Changes to a nanobody against an anti-sigma factor antagonist

The target was an anti-sigma factor antagonist from Amycolatopsis.

Target sequence: MATAETGFSLTVSDGARVVVTGELDLVTSPKLQEALAELVEAGTPAIEADLTGVTFFDSSALNVLLQTQKLVGEREVTLTISPSRQVRRVIDLTGVAEQFTLA

Starting nanobody, numbered sequentially along the chain: QVQLQESGGGLVQAGGSLRLSCAASGSISGVEIQGWYRQAPGKQRELVAHSITGGYQFYADSVKGRFTISRDNAKNTVYLQMNSLKPEDTAVYYCNAFPLARGEPLESYWGQGTQVTVSS

This is the structural model for those sequences.
């Protein structure tokens, strides 16, 4: 069930895809971190983070993605991120786009 | 408005060290990412390092192991310790800050730059 943060939702489908809608901030980003870490720990070979429904994205969320990318880069796991316009703009403006596989 | 002031640049021999400082002032609420870019003559400005709130640090591959970014939140200042300097590190180094607060424009702020020259 989504948290009390208005509009926030996170679901995991088929053990490989994490779908987020709403805001990713200090309160909600730990949920994304936990979901992605569980998929990496399970040895999921191709993880998809569908952030196309994300309307706000701050440094806590960026940290989650960067930490996850480091983990998968040390293993035979791939992470593909589908950004919303807001997420993509933050990634572009912070100069870290080359760290990620963006769909 | 955020103002950024770099200091610590200069001339140094290859193998030497420098420490750059970037102090942020003004309307600094919500500044989440602060770091360093550099621009060598005739080249595009490139990312060197970021300090991201929450403790994550990012480094360009060309400087990993030689440069260390640190942050003093009480002073709103980031530092770049540059060791084992090479002539190819010669550039103007710019401080950058990027606020990620709700309701704020997605804008980055830049300092005036500080010259680093590494002689062989």
């Amino acid at each position: 069930m989504a948290t009390a943060e208005t509009g926030f939702s996170l679901t995991v489908s088929d053990g490989a895809r994490v779908v987020v809608t709403g805001e990713l901030d200090l309160v909600t980003s730990p949920k994304l971190q936990e979901a992605l870490a569980e998929l990496v720990e399970a040895g999921t070979p191709a993880i998809e983070a569908d952030l196309t429904g994300v309307t706000f994205f701050d440094s806590s969320a960026l940290n989650v993605l960067l930490q996850t990318q480091k983990l998968v880069g040390e293993r035979e796991v791939t992470l593909t991120i589908s950004p919303s316009r807001q997420v993509r703009r933050v990634i572009d403006l912070t100069g870290v786009a080359e760290q990620f596989t963006l769909a | 408005q955020v103002q950024l002031q770099e200091s610590g640049g200069g001339l140094v021999q290859a193998g030497g060290s420098l420490r750059l400082s970037c102090a942020a002032s003004g309307s600094i609420s919500g500044v989440e990412i602060q770091g360093w870019y550099r621009q060598a003559p005739g080249k595009q400005r490139e990312l060197v390092a970021h300090s991201i709130t929450g403790g994550y640090q990012f480094y360009a591959d060309s400087v990993k192991g030689r440069f260390t970014i640190s942050r003093d939140n009480a002073k709103n200042t980031v530092y770049l310790q540059m060791n084992s300097l090479k002539p190819e590190d010669t550039a103007v180094y710019y401080c950058n800050a990027f606020p990620l607060a709700r309701g704020e424009p997605l804008e980055s702020y830049w300092g005036q730059g500080t010259q680093v020259t590494v002689s062989s």

All structures were predicted, and every binding outcome was computed from their interfaces rather than measured.

The first candidate had asparagine in place of Tyr56, a CDR2 residue that rested against the target's Asn63, Leu66 and Gln67. The predicted call: no difference. Asparagine hydrogen-bonded to the side chain and backbone of Asn63 but left the other two residues, so polar bonding may have offset the lost packing. The starting design remained the incumbent.

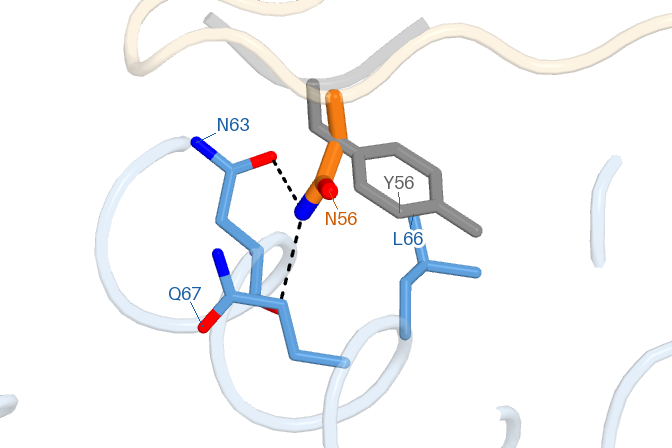
Asparagine (orange) in place of Tyr56 (gray), with target residues Asn63, Leu66 and Gln67 (blue). Only one of the repeated predictions is pictured each time, with dashes for its possible hydrogen bonds; the description keeps to bonds found in a majority of the models.

Next came methionine in place of Leu106 in CDR3, which packed against the target's Arg89 and Val90 and made a backbone hydrogen bond to Arg89. It seemed from the prediction that this variant bound about as strongly as the incumbent. Methionine preserved those contacts and reached target Gln86, apparently serving as an equivalent hydrophobic side chain. It was not kept.

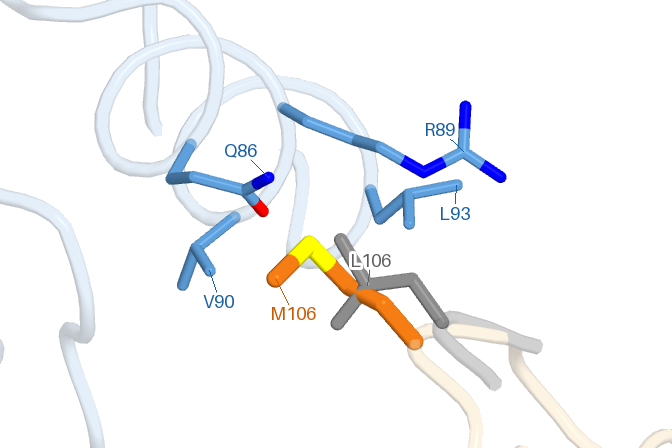
Methionine in place of Leu106, with target Gln86, Arg89, Val90 and Leu93.

Phenylalanine in place of Tyr56 removed the hydroxyl from the ring lying on target Asn63, Leu66 and Gln67. Next to the incumbent, this variant was predicted to bind better. The ring now packed only on Leu66, while binder Glu32 gained a hydrogen bond to the backbone of target Ser59 and binder Leu47 met target Gly95. A small resettling of the interface may explain the gain. This became the incumbent.

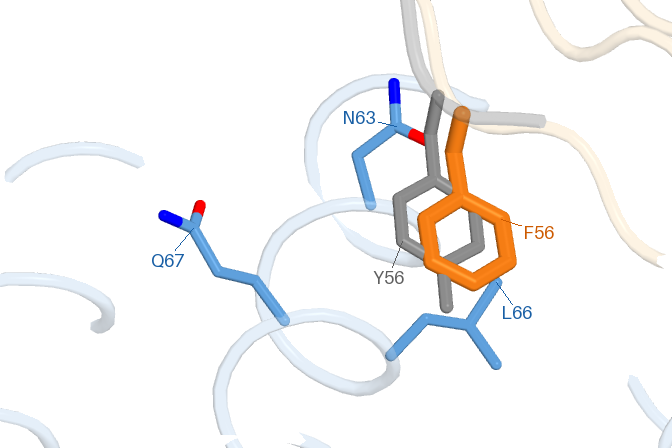
Phenylalanine in place of Tyr56, with target Asn63, Leu66 and Gln67.

Aspartate was tried in place of Leu106, which now lay against target Arg89, Val90 and Leu93. The computed call: worse. The pose was too uncertain to assign new contacts, though a short, charged side chain would plausibly cover two hydrophobic residues poorly. Leucine stayed.

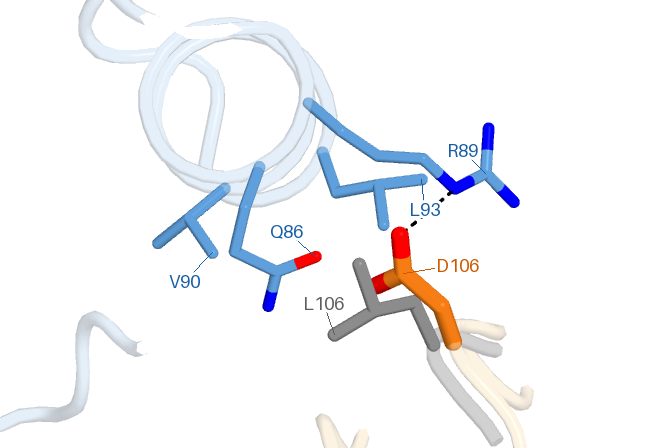
Aspartate in place of Leu106, with target Gln86, Arg89, Val90 and Leu93.

One candidate combined phenylalanine in place of Ile52, aspartate in place of Gly54, and phenylalanine in place of Leu100. In CDR2, Ile52 touched target Ser59 and Gly54 grazed target Asn63; in CDR3, Leu100 packed on target Asp58, Ser59 and Val90. The variant appeared, by prediction, to bind far more strongly than the incumbent.

Phe52 spread across Ser59, Leu62 and Asn63, Asp54 hydrogen-bonded to Asn63, and Phe100 kept leucine's partners. Binder Tyr37, in the framework, gained a bond to the backbone of target Thr94, although binder Thr53 lost its bond to Asn63. Fuller coverage of the target's helix probably helped, but no single change could be credited. All three were carried forward.

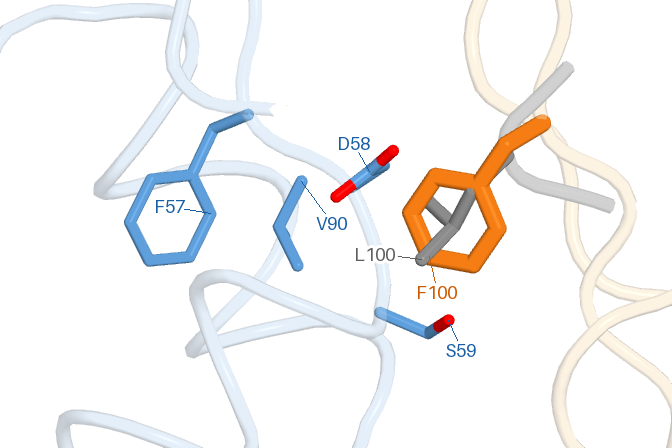
Phenylalanine in place of Leu100, with target Phe57, Asp58, Ser59 and Val90.

Leucine then went in place of Arg102, a CDR3 residue that formed salt bridges with target Glu23 and Asp25 and leaned on the target's Phe56. Beside the incumbent, its predicted binding was far worse. Leucine only brushed that phenylalanine, and binder Glu32 and Tyr37 each lost a hydrogen bond to the target backbone. The missing positive charge was the likely cause, and arginine stayed.

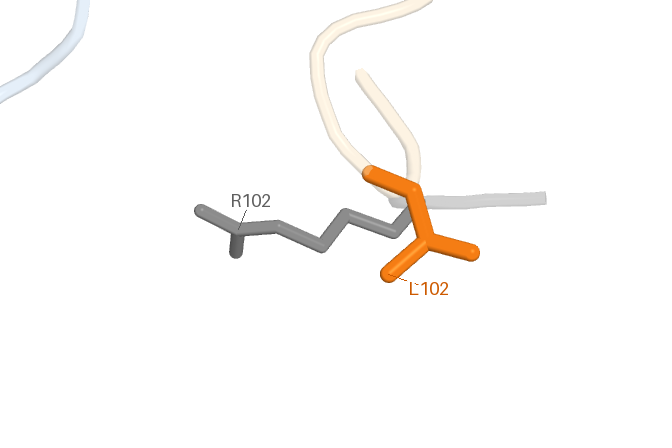
Leucine in place of Arg102, with the old binder overlaid on the new pose and no target residue near enough to draw.

Another CDR3 candidate had leucine in place of Phe98, which packed on target Leu93 and Thr94. The predicted call: better. Leucine touched only Leu93, but binder Phe100 now also reached target Phe57. The smaller side chain may have let the neighboring ring settle closer. This became the incumbent.

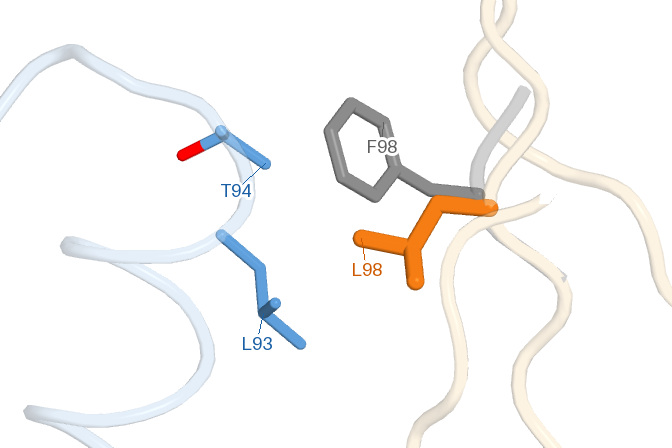
Leucine in place of Phe98, with target Leu93 and Thr94.

Aspartate in place of Leu106 was tested on this background, where leucine still covered target Arg89, Val90 and Leu93. The modelled variant seemed to bind far less strongly than the incumbent. Aspartate scarcely reached Arg89 or Leu93 and formed no salt bridge, and binder Arg102 lost its packing. Despite the nearby arginine, this site evidently favored hydrophobic cover, so the change was dropped.

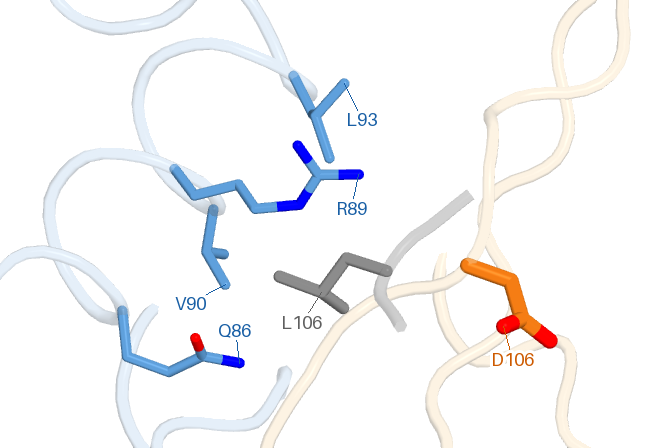
Aspartate in place of Leu106, with target Gln86, Arg89, Val90 and Leu93.

Aspartate in place of Glu32 shortened a CDR1 residue that hydrogen-bonded to both the side chain and backbone of target Ser59, close to the like-charged target Asp58. Compared with the incumbent, it was expected to bind worse. Aspartate kept the side-chain bond and the unfavorable neighbor but lost the backbone bond, probably for lack of reach. Glutamate stayed.

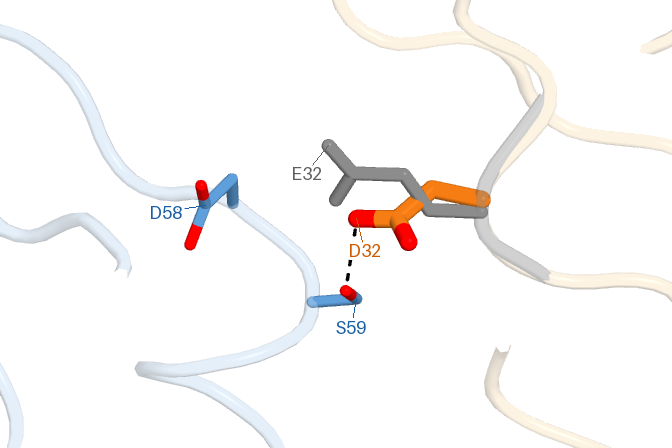
Aspartate in place of Glu32, with target Asp58 and Ser59.

The next candidate had tryptophan in place of Ile33, tyrosine in place of His50, and alanine in place of Phe100. On the target, Ile33 had touched Ser59, His50 had bonded to the Thr94 backbone, and Phe100 had covered Phe57, Asp58, Ser59 and Val90. The computed call: far worse. Trp33 packed on target Leu62 and Thr94, but Tyr50 merely skimmed target Val96 and Ala100 held no stable contact. Losing the ring and the hydrogen bond could both have mattered; their effects were not separated. None was kept.

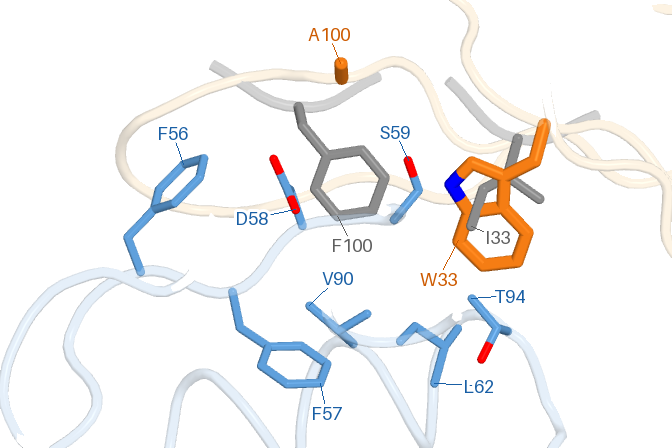
Tryptophan in place of Ile33 and alanine in place of Phe100, with target residues including Phe57, Ser59, Leu62, Val90 and Thr94.

Arginine was put in place of Ala101, a CDR3 residue in faint contact with the target's Phe56. The prediction suggested about the same binding strength as the incumbent's. Arginine made no more contact than alanine had, so its charge apparently found no partner. Alanine stayed.

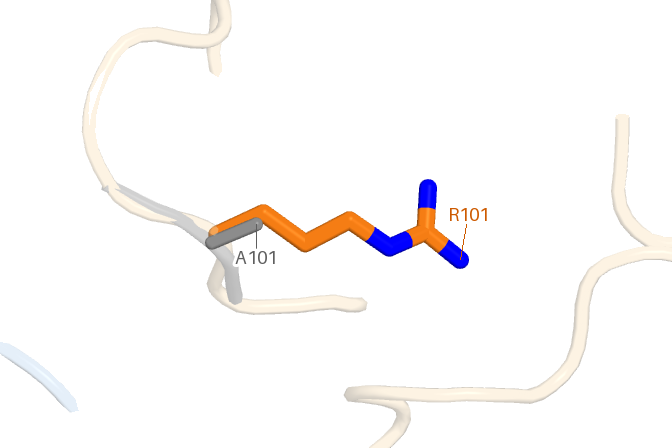
Arginine in place of Ala101, with no target residue near enough to draw.

Glutamine in place of Phe58 came together with glutamate in place of Leu106 and proline in place of Ser108. Phe58, in CDR2, had lain on target Leu66, Val96 and Gln99; Leu106 had covered target Arg89, Val90 and Leu93; and Ser108 had grazed Leu93. Next to the incumbent, the variant was predicted to bind far worse. Gln58 hydrogen-bonded to Gln99 but left Val96, Glu106 made little contact, and Pro108 packed on Leu93. Making two hydrophobic contacts polar was a plausible cause, though the blame could not be divided. The set was discarded.

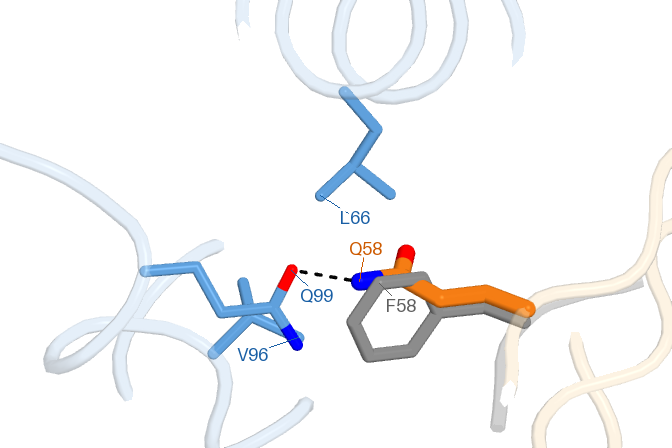
Glutamine in place of Phe58, with target Leu66, Val96 and Gln99.

Lysine was tried in place of Arg102, the salt-bridge partner of target Glu23 and Asp25. The predicted call: no difference. Lysine kept both bridges and the packing on the target's Phe56, suggesting that either long, positive side chain would serve. The incumbent stood.

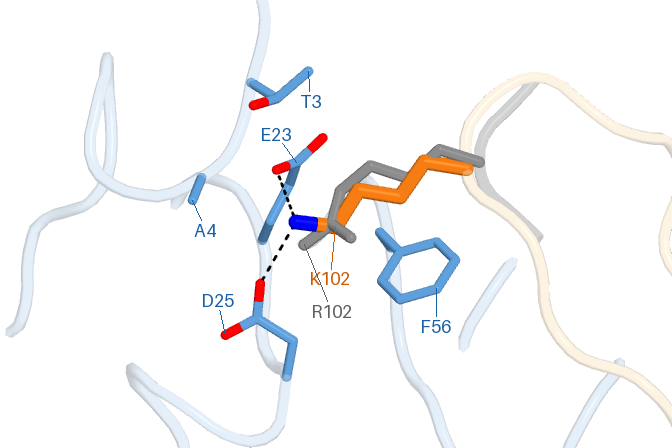
Lysine in place of Arg102, with target residues including Glu23, Asp25 and Phe56.

Another candidate carried asparagine in place of Glu32, threonine in place of Leu98, and phenylalanine in place of Arg102. The old residues had engaged target Ser59, Leu93 and the Glu23–Asp25 pair, respectively. It seemed from the model that binding was far weaker than the incumbent's. The pose shifted: Asn32 bonded to Ser59 without reaching its backbone, Thr98 had no lasting contact, and Phe102 formed no salt bridges. The result fitted a need for charge at binder position 102, but any of the three could have contributed. All were dropped.

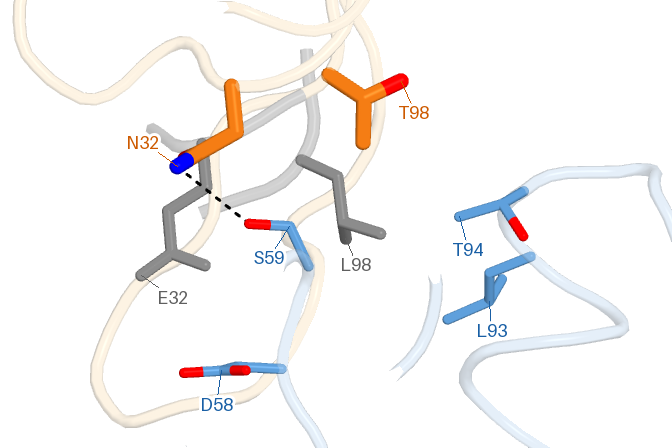
Asparagine in place of Glu32 and threonine in place of Leu98, with target Asp58, Ser59, Leu93 and Thr94.

Methionine went in place of Arg102, which bridged target Glu23 and Asp25 and packed on the target's Phe56. Against the incumbent, its computed binding was far worse. The salt bridges vanished, and binder Leu98 and Phe100 lost packing; a new bridge from binder Glu104 to target Arg89 did not compensate. Length without charge appeared insufficient, and arginine stayed.

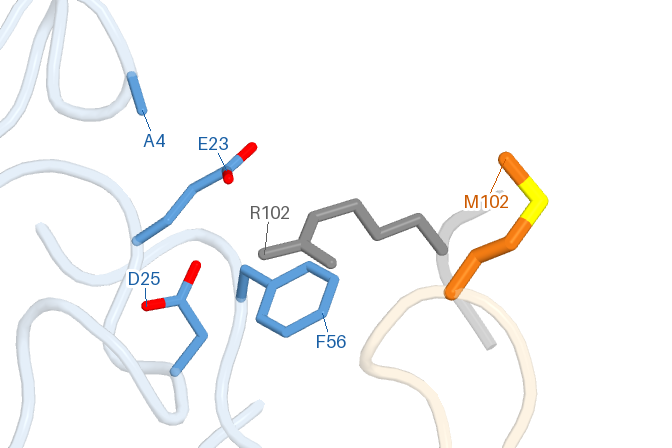
Methionine in place of Arg102, with target Ala4, Glu23, Asp25 and Phe56.

Isoleucine was placed where binder Phe58 had spanned target Leu66, Val96 and Gln99. The predicted call: far worse. Isoleucine held the first two but missed Gln99. The ring's breadth may have mattered, although one lost contact hardly explained so large a drop. The change was not kept.

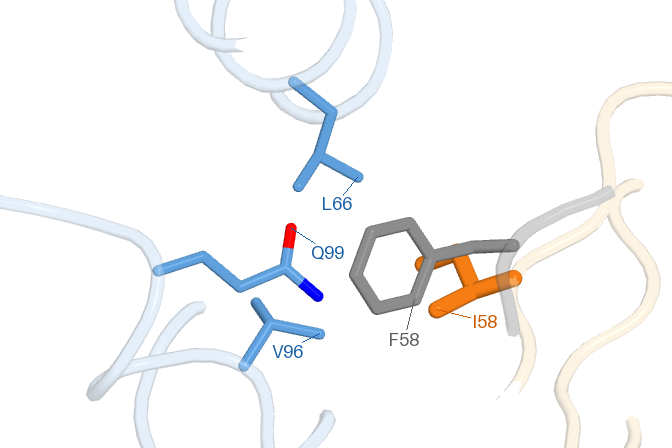
Isoleucine in place of Phe58, with target Leu66, Val96 and Gln99.

Aspartate was tried in place of the binder's Phe56, which by now lay across target Asn63, Leu66 and Gln67. This variant was modelled as binding far less strongly than the incumbent. Aspartate hydrogen-bonded to Asn63 but left the other two. Asparagine had made a similar trade harmlessly against the original tyrosine, so the charge, the changed background or the comparison with phenylalanine may have made the difference. The ring stayed.

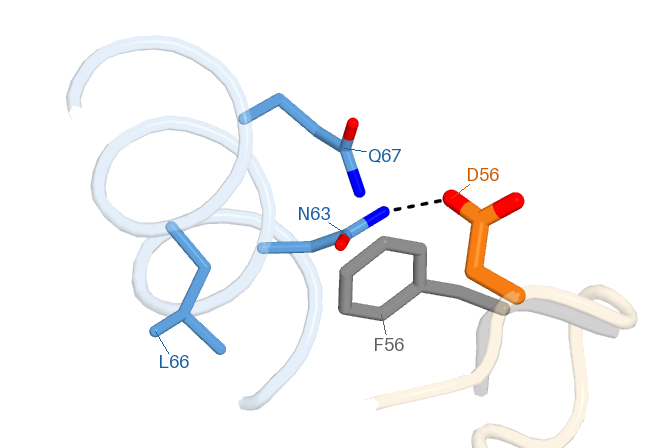
Aspartate in place of binder Phe56, with target Asn63, Leu66 and Gln67.

Leucine in place of the binder's Phe56 put an aliphatic side chain where the ring had met target Asn63, Leu66 and Gln67. Next to the incumbent, it was predicted to bind far worse. Leucine touched only Asn63, and binder Phe52 lost its own contact with that residue. Hydrophobicity alone apparently could not replace the ring's reach, and the incumbent stood.

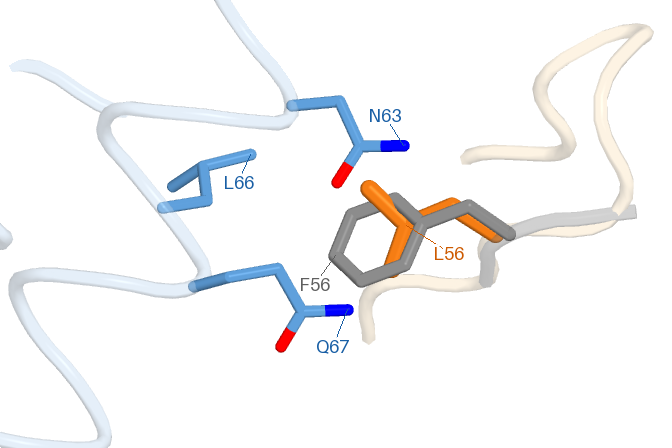
Leucine in place of binder Phe56, with target Asn63, Leu66 and Gln67.

The best design overall had phenylalanine in place of Ile52, Tyr56 and Leu100, aspartate in place of Gly54, and leucine in place of Phe98. It was predicted to bind far better than the start, with a confidently modelled interface.

Final sequence: QVQLQESGGGLVQAGGSLRLSCAASGSISGVEIQGWYRQAPGKQRELVAHSFTDGFQFYADSVKGRFTISRDNAKNTVYLQMNSLKPEDTAVYYCNALPFARGEPLESYWGQGTQVTVSS

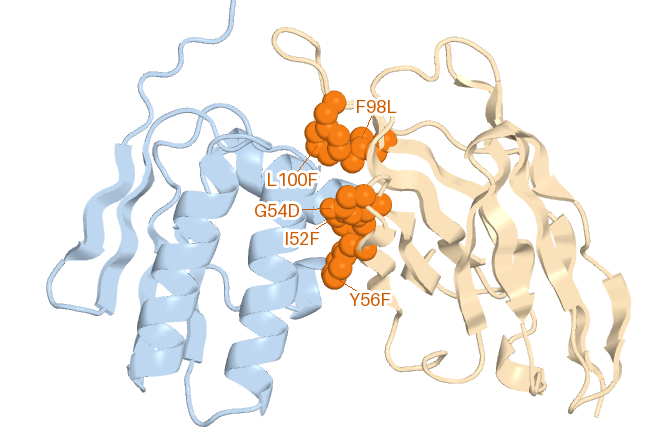
The final complex, with the target in pale blue, the binder in pale orange and the changed side chains as orange spheres.

For this target, the predictions favored phenylalanine at binder position 56, over target Asn63, Leu66 and Gln67, and at 58, over target Leu66, Val96 and Gln99. They favored arginine or lysine at binder position 102, facing target Glu23 and Asp25, and leucine or methionine at 106, against target Arg89 and Val90. At binder position 98, leucine suited target Leu93 better than phenylalanine did, and at 32, glutamate had the length to reach the backbone of target Ser59. Binder Phe52, Asp54 and Phe100 were favored as a group, while binder Tyr37 and His50 supplied hydrogen bonds to the target backbone around Thr94.

The predictions argued against uncharged side chains at binder position 102, acidic ones at 106, shortening Glu32, and trading the rings at 56 and 58 for aliphatic side chains or the ring at 56 for aspartate.